Designing a minibinder against a Bacillus DUF1433 protein

A methionine, next to a proline in a loop, marks one end of the binding site on this DUF1433 domain-containing protein from Bacillus. From there the site runs across strands rich in serine and tyrosine to helices bearing charged side chains. All structures and binding effects described here come from computation, and none has been measured.

Target sequence: MKEKSDQEKAEEFAEKMKPKIEERLHKKDIHHFIEKITFKKKVVISPMGYVTVDGYINDDAEKFYFSASLIHKSNEIGSMSYSPELSYRFKDWDKYKDEPKIKENYLNSLSKKEREQYLKDIGEKE

Starting binder, 86 residues: SREKIYKKYLKKFQKEVEKIIKDKKLIKEIKKAIKKNGPEKALMKLIQFVVEFRKKFGSKEAKKILKKLKRLLKKHNGLFFFFIDV

Predicted structure:
């Protein structure tokens, strides 16, 4: 009788949890930026013993990547981490009206072309 | 530049983490895992490990480090921002 390795168990758990990760991503996606979610094949058992699943959005692994830390014991997402550029695509600027400098500072950090694309990605005009 | 800011906080945050994680094997594994990335992703992975450490062991020190880092990163929102969704 073959026993499954820790890695095989982690891969099966990660596969089971992918619908929850997708649900969390779509819940964050208030501007409907996500067109495609890609999960990396490699699943990692972290030094703390959690299952780590990495992926990226819209075929851009360098710019729009995310990482899920999964807890097998409770069948839950322990945390989600999002790249800076992905995070800004999830930002609800209506909640930052009292801190207008945050959005302004981000926009000013972008080139003109990057700023135009960002505003398009979140459904705004310059 | 964003890369300079990420490198600065990676060094600072890694130093803080090494003070509170006493398990030398665990520190070595964390260091190995983050070295294979550029500074942006390395910082994200380090924060992820600290969140995991806090959840597994209930560390008050890890909680304080995460709060301090969140406040510092918020100060630089126009240059970079990581979301850690717990």
């Amino acid at each position: 009788m073959k026993e499954k390795s820790d890695q095989e168990k982690a891969e099966e758990f990660a596969e089971k949890m992918k619908p929850k990760i997708e649900e969390r991503l779509h819940k964050k996606d208030i501007h409907h930026f996500i067109e495609k979610i890609t999960f990396k094949k490699k699943v990692v058992i972290s030094p703390m013993g959690y299952v780590t699943v990495d992926g990226y959005i819209n075929d851009d692994a360098e710019k729009f990547y995310f990482s899920a830390s999964l807890i097998h014991k409770s069948n839950e997402i322990g945390s989600m981490s999002y790249s800076p550029e992905l995070s800004y695509r999830f930002k609800d600027w209506d909640k930052y009206k009292d801190e207008p400098k945050i959005k302004e500072n981000y926009l000013n950090s972008l080139s003109k072309k990057e700023r135009e694309q960002y505003l398009k990605d979140i459904g705004e005009k310059e | 530049s964003r890369e300079k800011i990420y490198k600065k906080y990676l060094k600072k945050f890694q130093k803080e983490v090494e003070k509170i994680i006493k398990d030398k094997k665990l520190i070595k594994e964390i260091k190995k895992a983050i070295k294979k990335n550029g500074p942006e992703k390395a910082l994200m992975k380090l924060i992820q490990f600290v969140v995991e450490f806090r959840k597994k062991f209930g560390s008050k020190e890890a909680k304080k480090i995460l709060k301090k880092l969140k406040r510092l990163l918020k100060k630089h929102n126009g240059l970079f921002f990581f979301f850690i969704d717990v």

At the start, binder helix 2 rests against target P47 and M48, helix 3 lies across the target's strands, and a short C-terminal strand pairs with the backbone of target M80 and Y82. Mutations always refer to the binder, and each mutant is compared with the working design, the best so far.

1. M44->F/F49->Y/L79->R/F83->E is predicted to bind better. In helix 3, F44 keeps the methionine's contacts with target Y65 and S81 and extends to F66, S67 and Y82, as suits a flat ring on a sheet. Y49 settles against target S46, P47 and M48, where phenylalanine made little contact. In the loop before the binder's strand, leucine only grazed target S109, whereas R79 hydrogen bonds to its backbone, lies against Y106 and forms salt bridges with E85 and E114. E83 retains the strand pairing and adds a salt bridge to target K28. No single mutation can be credited, and all four enter the working design.

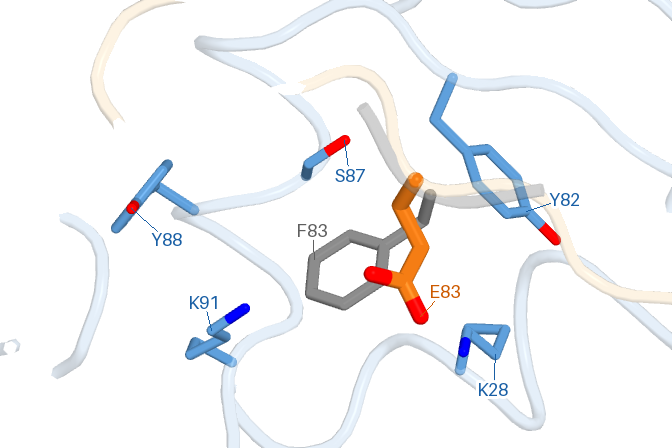
F83->E near target K28, Y82 and S87, with the old side chain gray, the new one orange and target residues blue. Dashes in these pictures mark polar contacts in a single prediction; only those that persist from model to model count as bonds in the text.

2. With L26->E/F53->L/N77->E/E83->A, the modelled interface deteriorates. E26 in helix 2 largely gives up leucine's contact with target P47 and M48, a nonpolar patch ill suited to a carboxylate. A83 keeps the backbone pairing but loses the salt bridge to target K28. L53 still touches target M48, and E77 trades target N105 for a salt bridge with K91 and a hydrogen bond to Y96, apparently too little compensation.

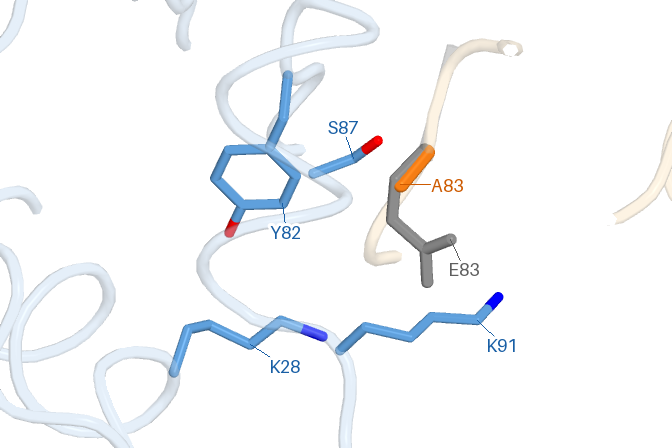
E83->A with target K28, Y82, S87 and K91.

3. F44->Y/E52->N/G78->Q/E83->I is predicted to be strongly deleterious. The binder shifts, leaving Y44, N52 and I83 without stable contacts, and Q78 merely brushes target S67 where glycine's backbone bonded to Y88. The shorter N52 may fail to reach target S46 and S69, which glutamate bridged, or the hydroxyl of Y44 may not fit against the sheet.

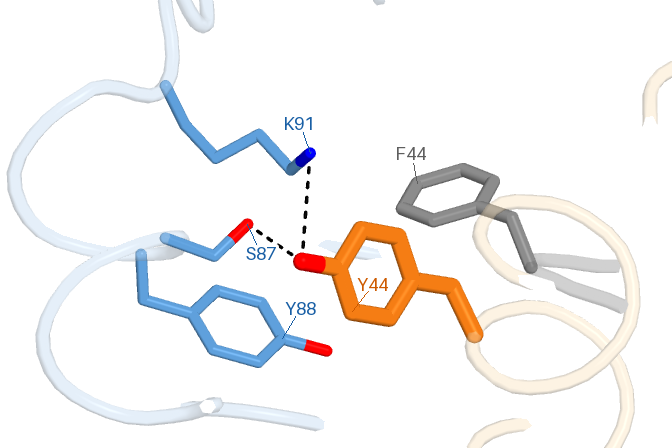
F44->Y near target S87, Y88 and K91, with the old binder laid onto the new pose.

4. L26->M/E29->S/K41->P/K45->Y is predicted to bind much worse. No reliable binding arrangement emerges. Proline at 41 probably disturbs helix 3 where lysine lay against target Y65, and tyrosine cannot replace the salt bridge from K45 to target D54. The helix 2 mutations also alter both residues' contacts with target P47, so the cause remains open.

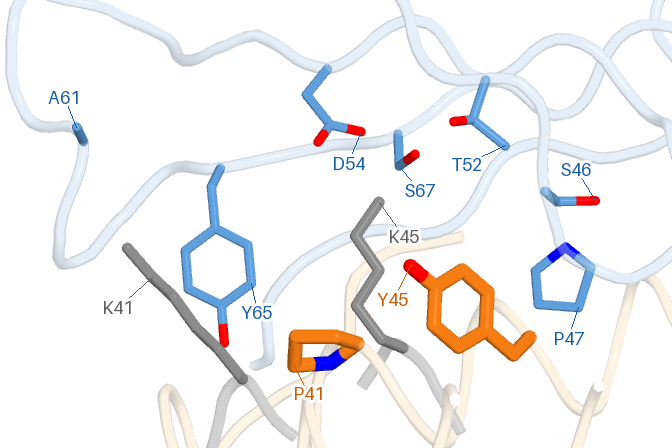
K45->Y and K41->P laid onto the earlier pose, near target D54, Y65 and S67.

5. The mutant L26->Y/E29->S/Y49->W/E83->P is predicted to bind worse. S29 still meets target P47, but Y26 retains only M48 and W49 only P47, suggesting that larger rings fit this loop less well. P83 loses the pairing with target Y82, as expected of a residue with no backbone NH to donate, along with the salt bridge to K28.

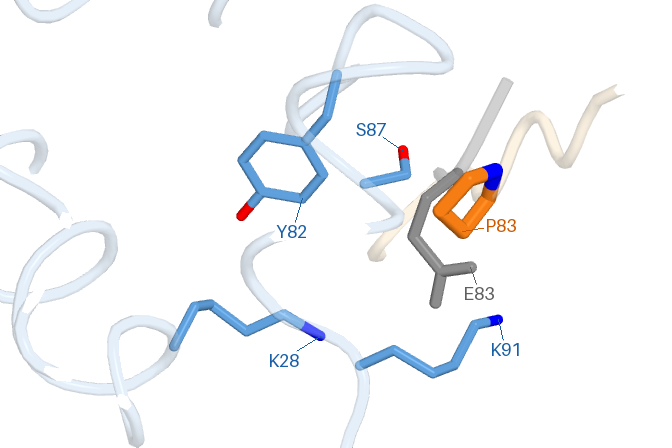
E83->P with target K28, Y82, S87 and K91.

6. For E52->K/K56->R/D85->E/V86->M, the modelled interface deteriorates sharply. K52 bonds to target T52 but abandons the hydrogen bonds to S46 and S69, and binder I30 loses the target's P47 and M48. The rest changes little: R56 still bonds to the backbone of target M48, E85 keeps the salt bridge to target R24, and M86 stays peripheral. The charge reversal at 52 is the likeliest cause.

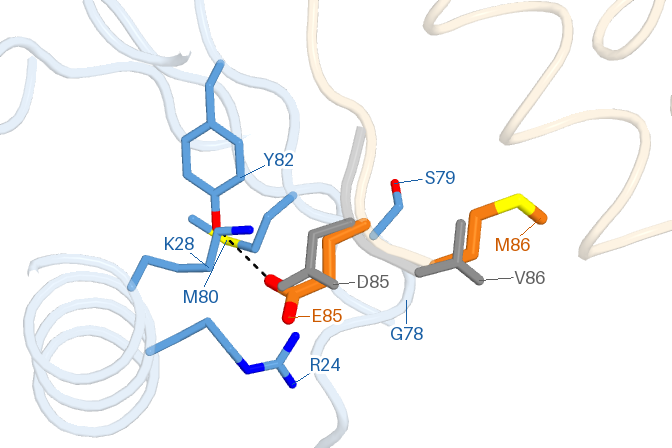
D85->E and V86->M near target R24, K28, M80 and Y82.

7. R2->H/K55->H/E83->M/D85->I is predicted to bind far worse. The binder adopts a different pose, with H55 moving from target I71 and G78 to K101 and N105. H2 loses arginine's marginal contact, and M83 and I85 hold nothing steadily. Removing both acids from the binder's strand plausibly releases it from target R24 and K28.

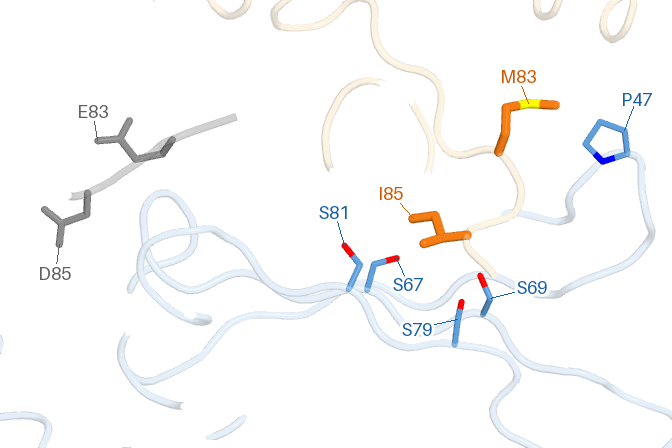
D85->I and E83->M near target S67, S69, S79 and S81, with the old binder laid onto the new pose.

8. A strongly deleterious effect is predicted for E40->W/K45->N/R79->Q/V86->I. N45 loses target D54 and S67, while Q79 keeps only a contact with target S109. Both replacements are shorter and neutral, so the salt bridges at both positions disappear. W40 spreads over target Y65, S83 and P84 but forfeits the hydrogen bond to Y65. I86, like valine, hardly participates.

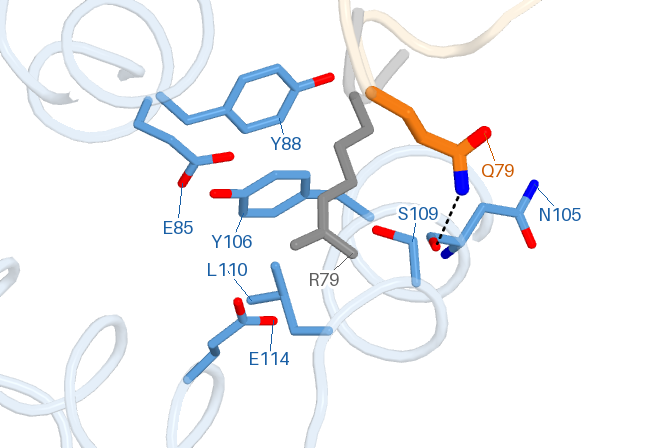
R79->Q with target E85, Y106, S109 and E114.

9. K45->Y/Y49->L/R79->N/D85->E is predicted to bind much worse. Y45 only grazes target T52 and N79 only grazes target Y88, again leaving the target's D54, E85 and E114 without these positive partners. L49 retains just M48 of the target residues that tyrosine covered. Binder E85 preserves its salt bridge and backbone pairing, so the losses elsewhere are the more likely explanation.

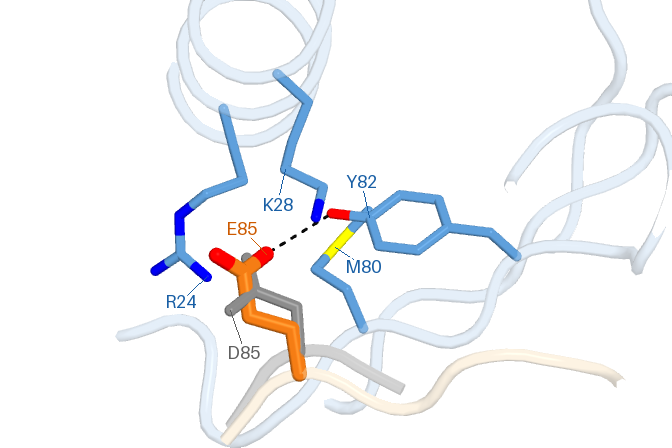
D85->E with target R24, K28, M80 and Y82.

10. With E29->D/E40->D/E52->H/F80->Y, the modelled interface deteriorates greatly. The shorter D40 loses the hydrogen bond to target Y65, and binder K45 and E83 also shed hydrogen bonds. Yet H52 reproduces glutamate's contacts, including the bonds to target S46 and S69, D29 still meets target P47, and Y80 stays marginal. The contacts do not explain so large a decline.

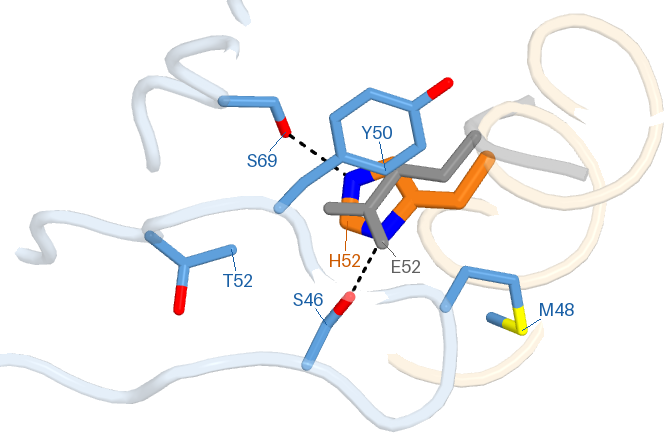
E52->H with target S46, M48, Y50, T52 and S69.

11. Q48->L/Y49->L/R79->L/E83->S is predicted to be deleterious. L48 sits loosely among the target's serines and cannot make glutamine's hydrogen bond to S67, and L49 retains only target P47. L79 exchanges arginine's salt bridges for a backbone bond to target Y88. S83 preserves the strand pairing and bonds to target S87, but gives up K28.

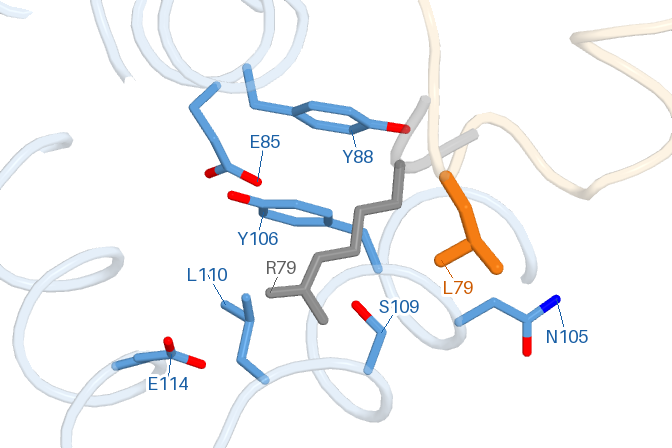
R79->L with target E85, Y88, Y106, S109 and E114.

12. Binding is predicted to be far worse for F44->K/N77->Y/F81->V/E83->T. The model finds no convincing placement for the binder. Lysine at 44 would put a charge where the ring covered target Y65, F66 and Y82, a plausible cause. T83 also removes the charge facing target K28, while the loop mutations replace N77, beside target N105, and the weakly engaged F81.

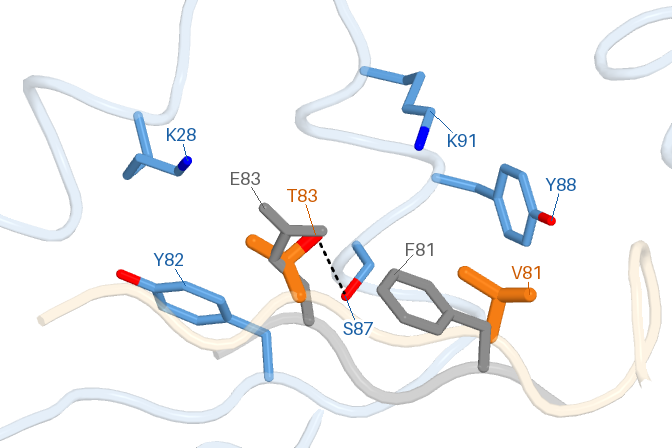
E83->T and F81->V near target K28, Y82, S87, Y88 and K91.

13. With K41->R/F81->N/I84->V/V86->L, the modelled interface improves. R41 stays against target Y65 and near the like charge of K40, but its guanidinium adds a hydrogen bond to the backbone of A61. In the binder's strand, V84 meets target S81 more firmly than isoleucine did, while N81 and L86 remain peripheral. Binder K56 gains contact with target Y50, although E83 loses its salt bridge to K28. The contributions cannot be separated, and all four mutations join the working design.

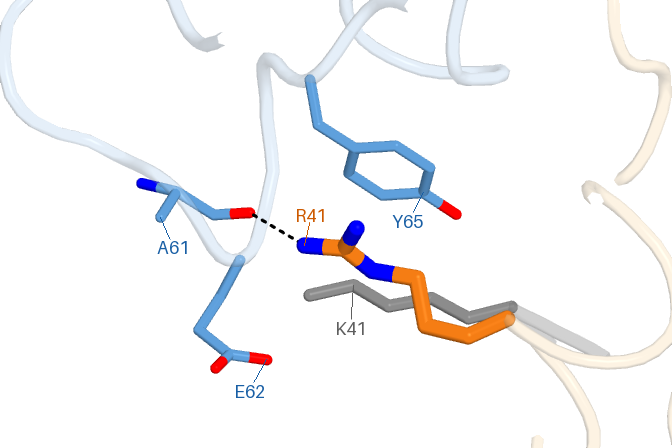
K41->R with target A61, E62 and Y65.

14. E40->T/F44->R/E52->Q/N81->F is predicted to be strongly deleterious. No dependable pose is found. Phenylalanine at 81 was tolerated earlier, which points toward helix 3. There, R44 brings a charge to the ring's site, T40 is probably too short to bond to target Y65, and Q52 neutralizes the group bridging target S46 and S69.

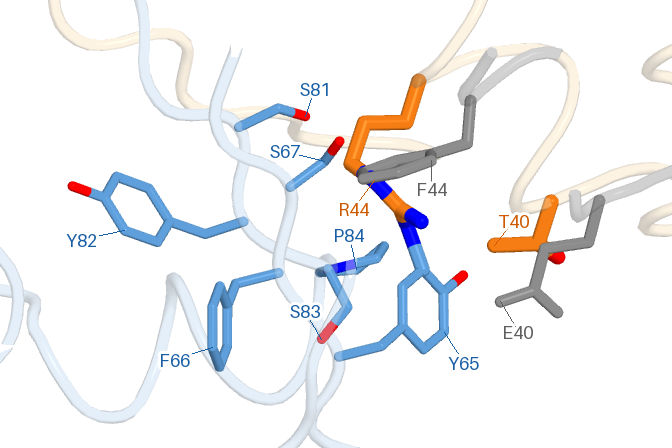
F44->R and E40->T near target Y65, F66, S81, Y82 and P84.

15. L26->I/R41->G/F53->Y/N77->D is predicted to bind much worse. G41 loses target A61 and Y65, and glycine may also loosen the helix. I26 scarcely reaches the loop that leucine covered, and Y53 loses a light contact with target M48. D77 leaves target N105 and S109 for a salt bridge to K91, while binder D85 loses its own to K28.

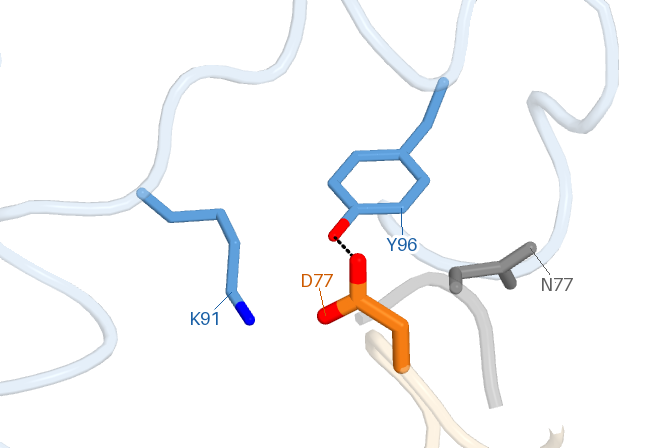
N77->D near target K91 and Y96, with the old binder laid onto the new pose.

16. For R41->K/K45->D/F53->L/G78->A, the modelled interface deteriorates severely. The binder has no trustworthy pose. K41 and L53 have each appeared in bound models before, so suspicion falls on D45, which would face target D54 with a like charge. A78 could also restrict a loop that relies on glycine's flexibility.

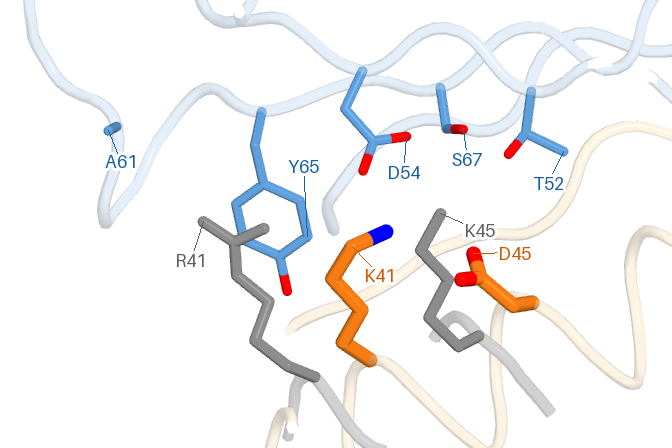
R41->K and K45->D laid onto the earlier pose, near target D54, A61 and Y65.

17. E29->A/Q48->F/K56->E/R79->K is predicted to bind far worse. F48 covers target T52, S67, A68 and S69 but sacrifices the hydrogen bonds to those serines. E56 swaps a bond to the backbone of target M48 for one to Y50, and A29 still touches target P47. K79 keeps the positive charge yet loses the salt bridges to target E85 and E114, suggesting that arginine's reach and shape matter too.

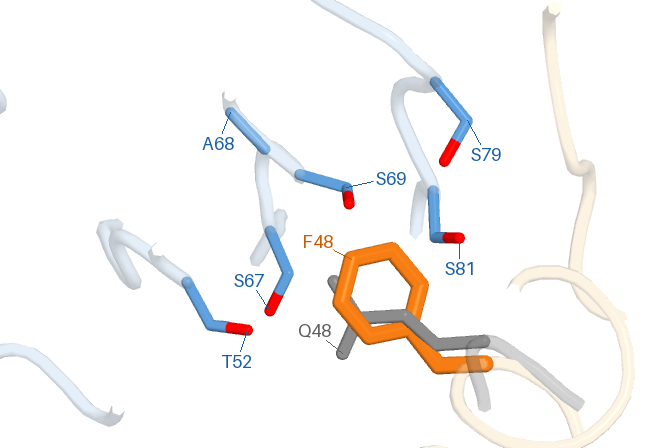
Q48->F with target T52, S67, A68 and S69.

18. R41->Q/Y49->R/K74->S/F82->A is predicted to be highly deleterious. R49 makes no lasting contact where tyrosine covered target S46, P47 and M48, and binder L26 and I30 also lose contacts with that loop. Q41 bonds to target Y65 instead of A61, A82 largely releases target P84, and S74 loses only a marginal contact. Salt bridges regained with target R24 and K28 do not appear to compensate.

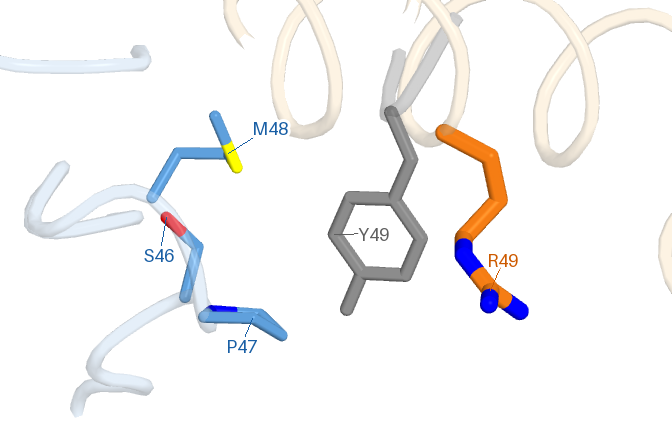
Y49->R with target S46, P47 and M48.

The best design is mutant 13, which differs from the start by K41->R/M44->F/F49->Y/L79->R/F81->N/F83->E/I84->V/V86->L. It is predicted to bind better than the starting binder, and its interface is modelled with confidence.

Final sequence: SREKIYKKYLKKFQKEVEKIIKDKKLIKEIKKAIKKNGPERALFKLIQYVVEFRKKFGSKEAKKILKKLKRLLKKHNGRFNFEVDL

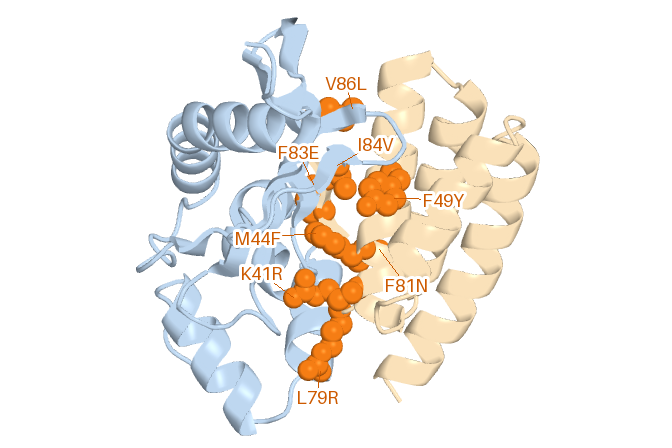
The final complex, with the target pale blue, the binder pale orange and side chains that differ from the start as orange spheres.

Because mutations always come in groups, each preference for this target is an inference. The predictions favor a binder whose helix 3 carries phenylalanine at 44 against target Y65, F66 and Y82, lysine at 45 opposite target D54, and glutamine at 48 and glutamate at 52 bonding to the target's serines. Binder E40 and R41 engage target Y65, with R41 also reaching A61. Around target P47 and M48, the predictions favor nonpolar cover from binder L26, I30 and Y49, with K56 bonding to the loop's backbone.

At the other end, they favor arginine at 79 between target E85 and E114, and a strand paired with target M80 and Y82, with acids at 83 and 85 near target K28 and R24. They disfavor charge at 44, loss of the positive charge at 45, replacement of E52 or R79, proline in helix 3 or the strand, and hydrophobic groups in place of the hydrogen bonds to the serines.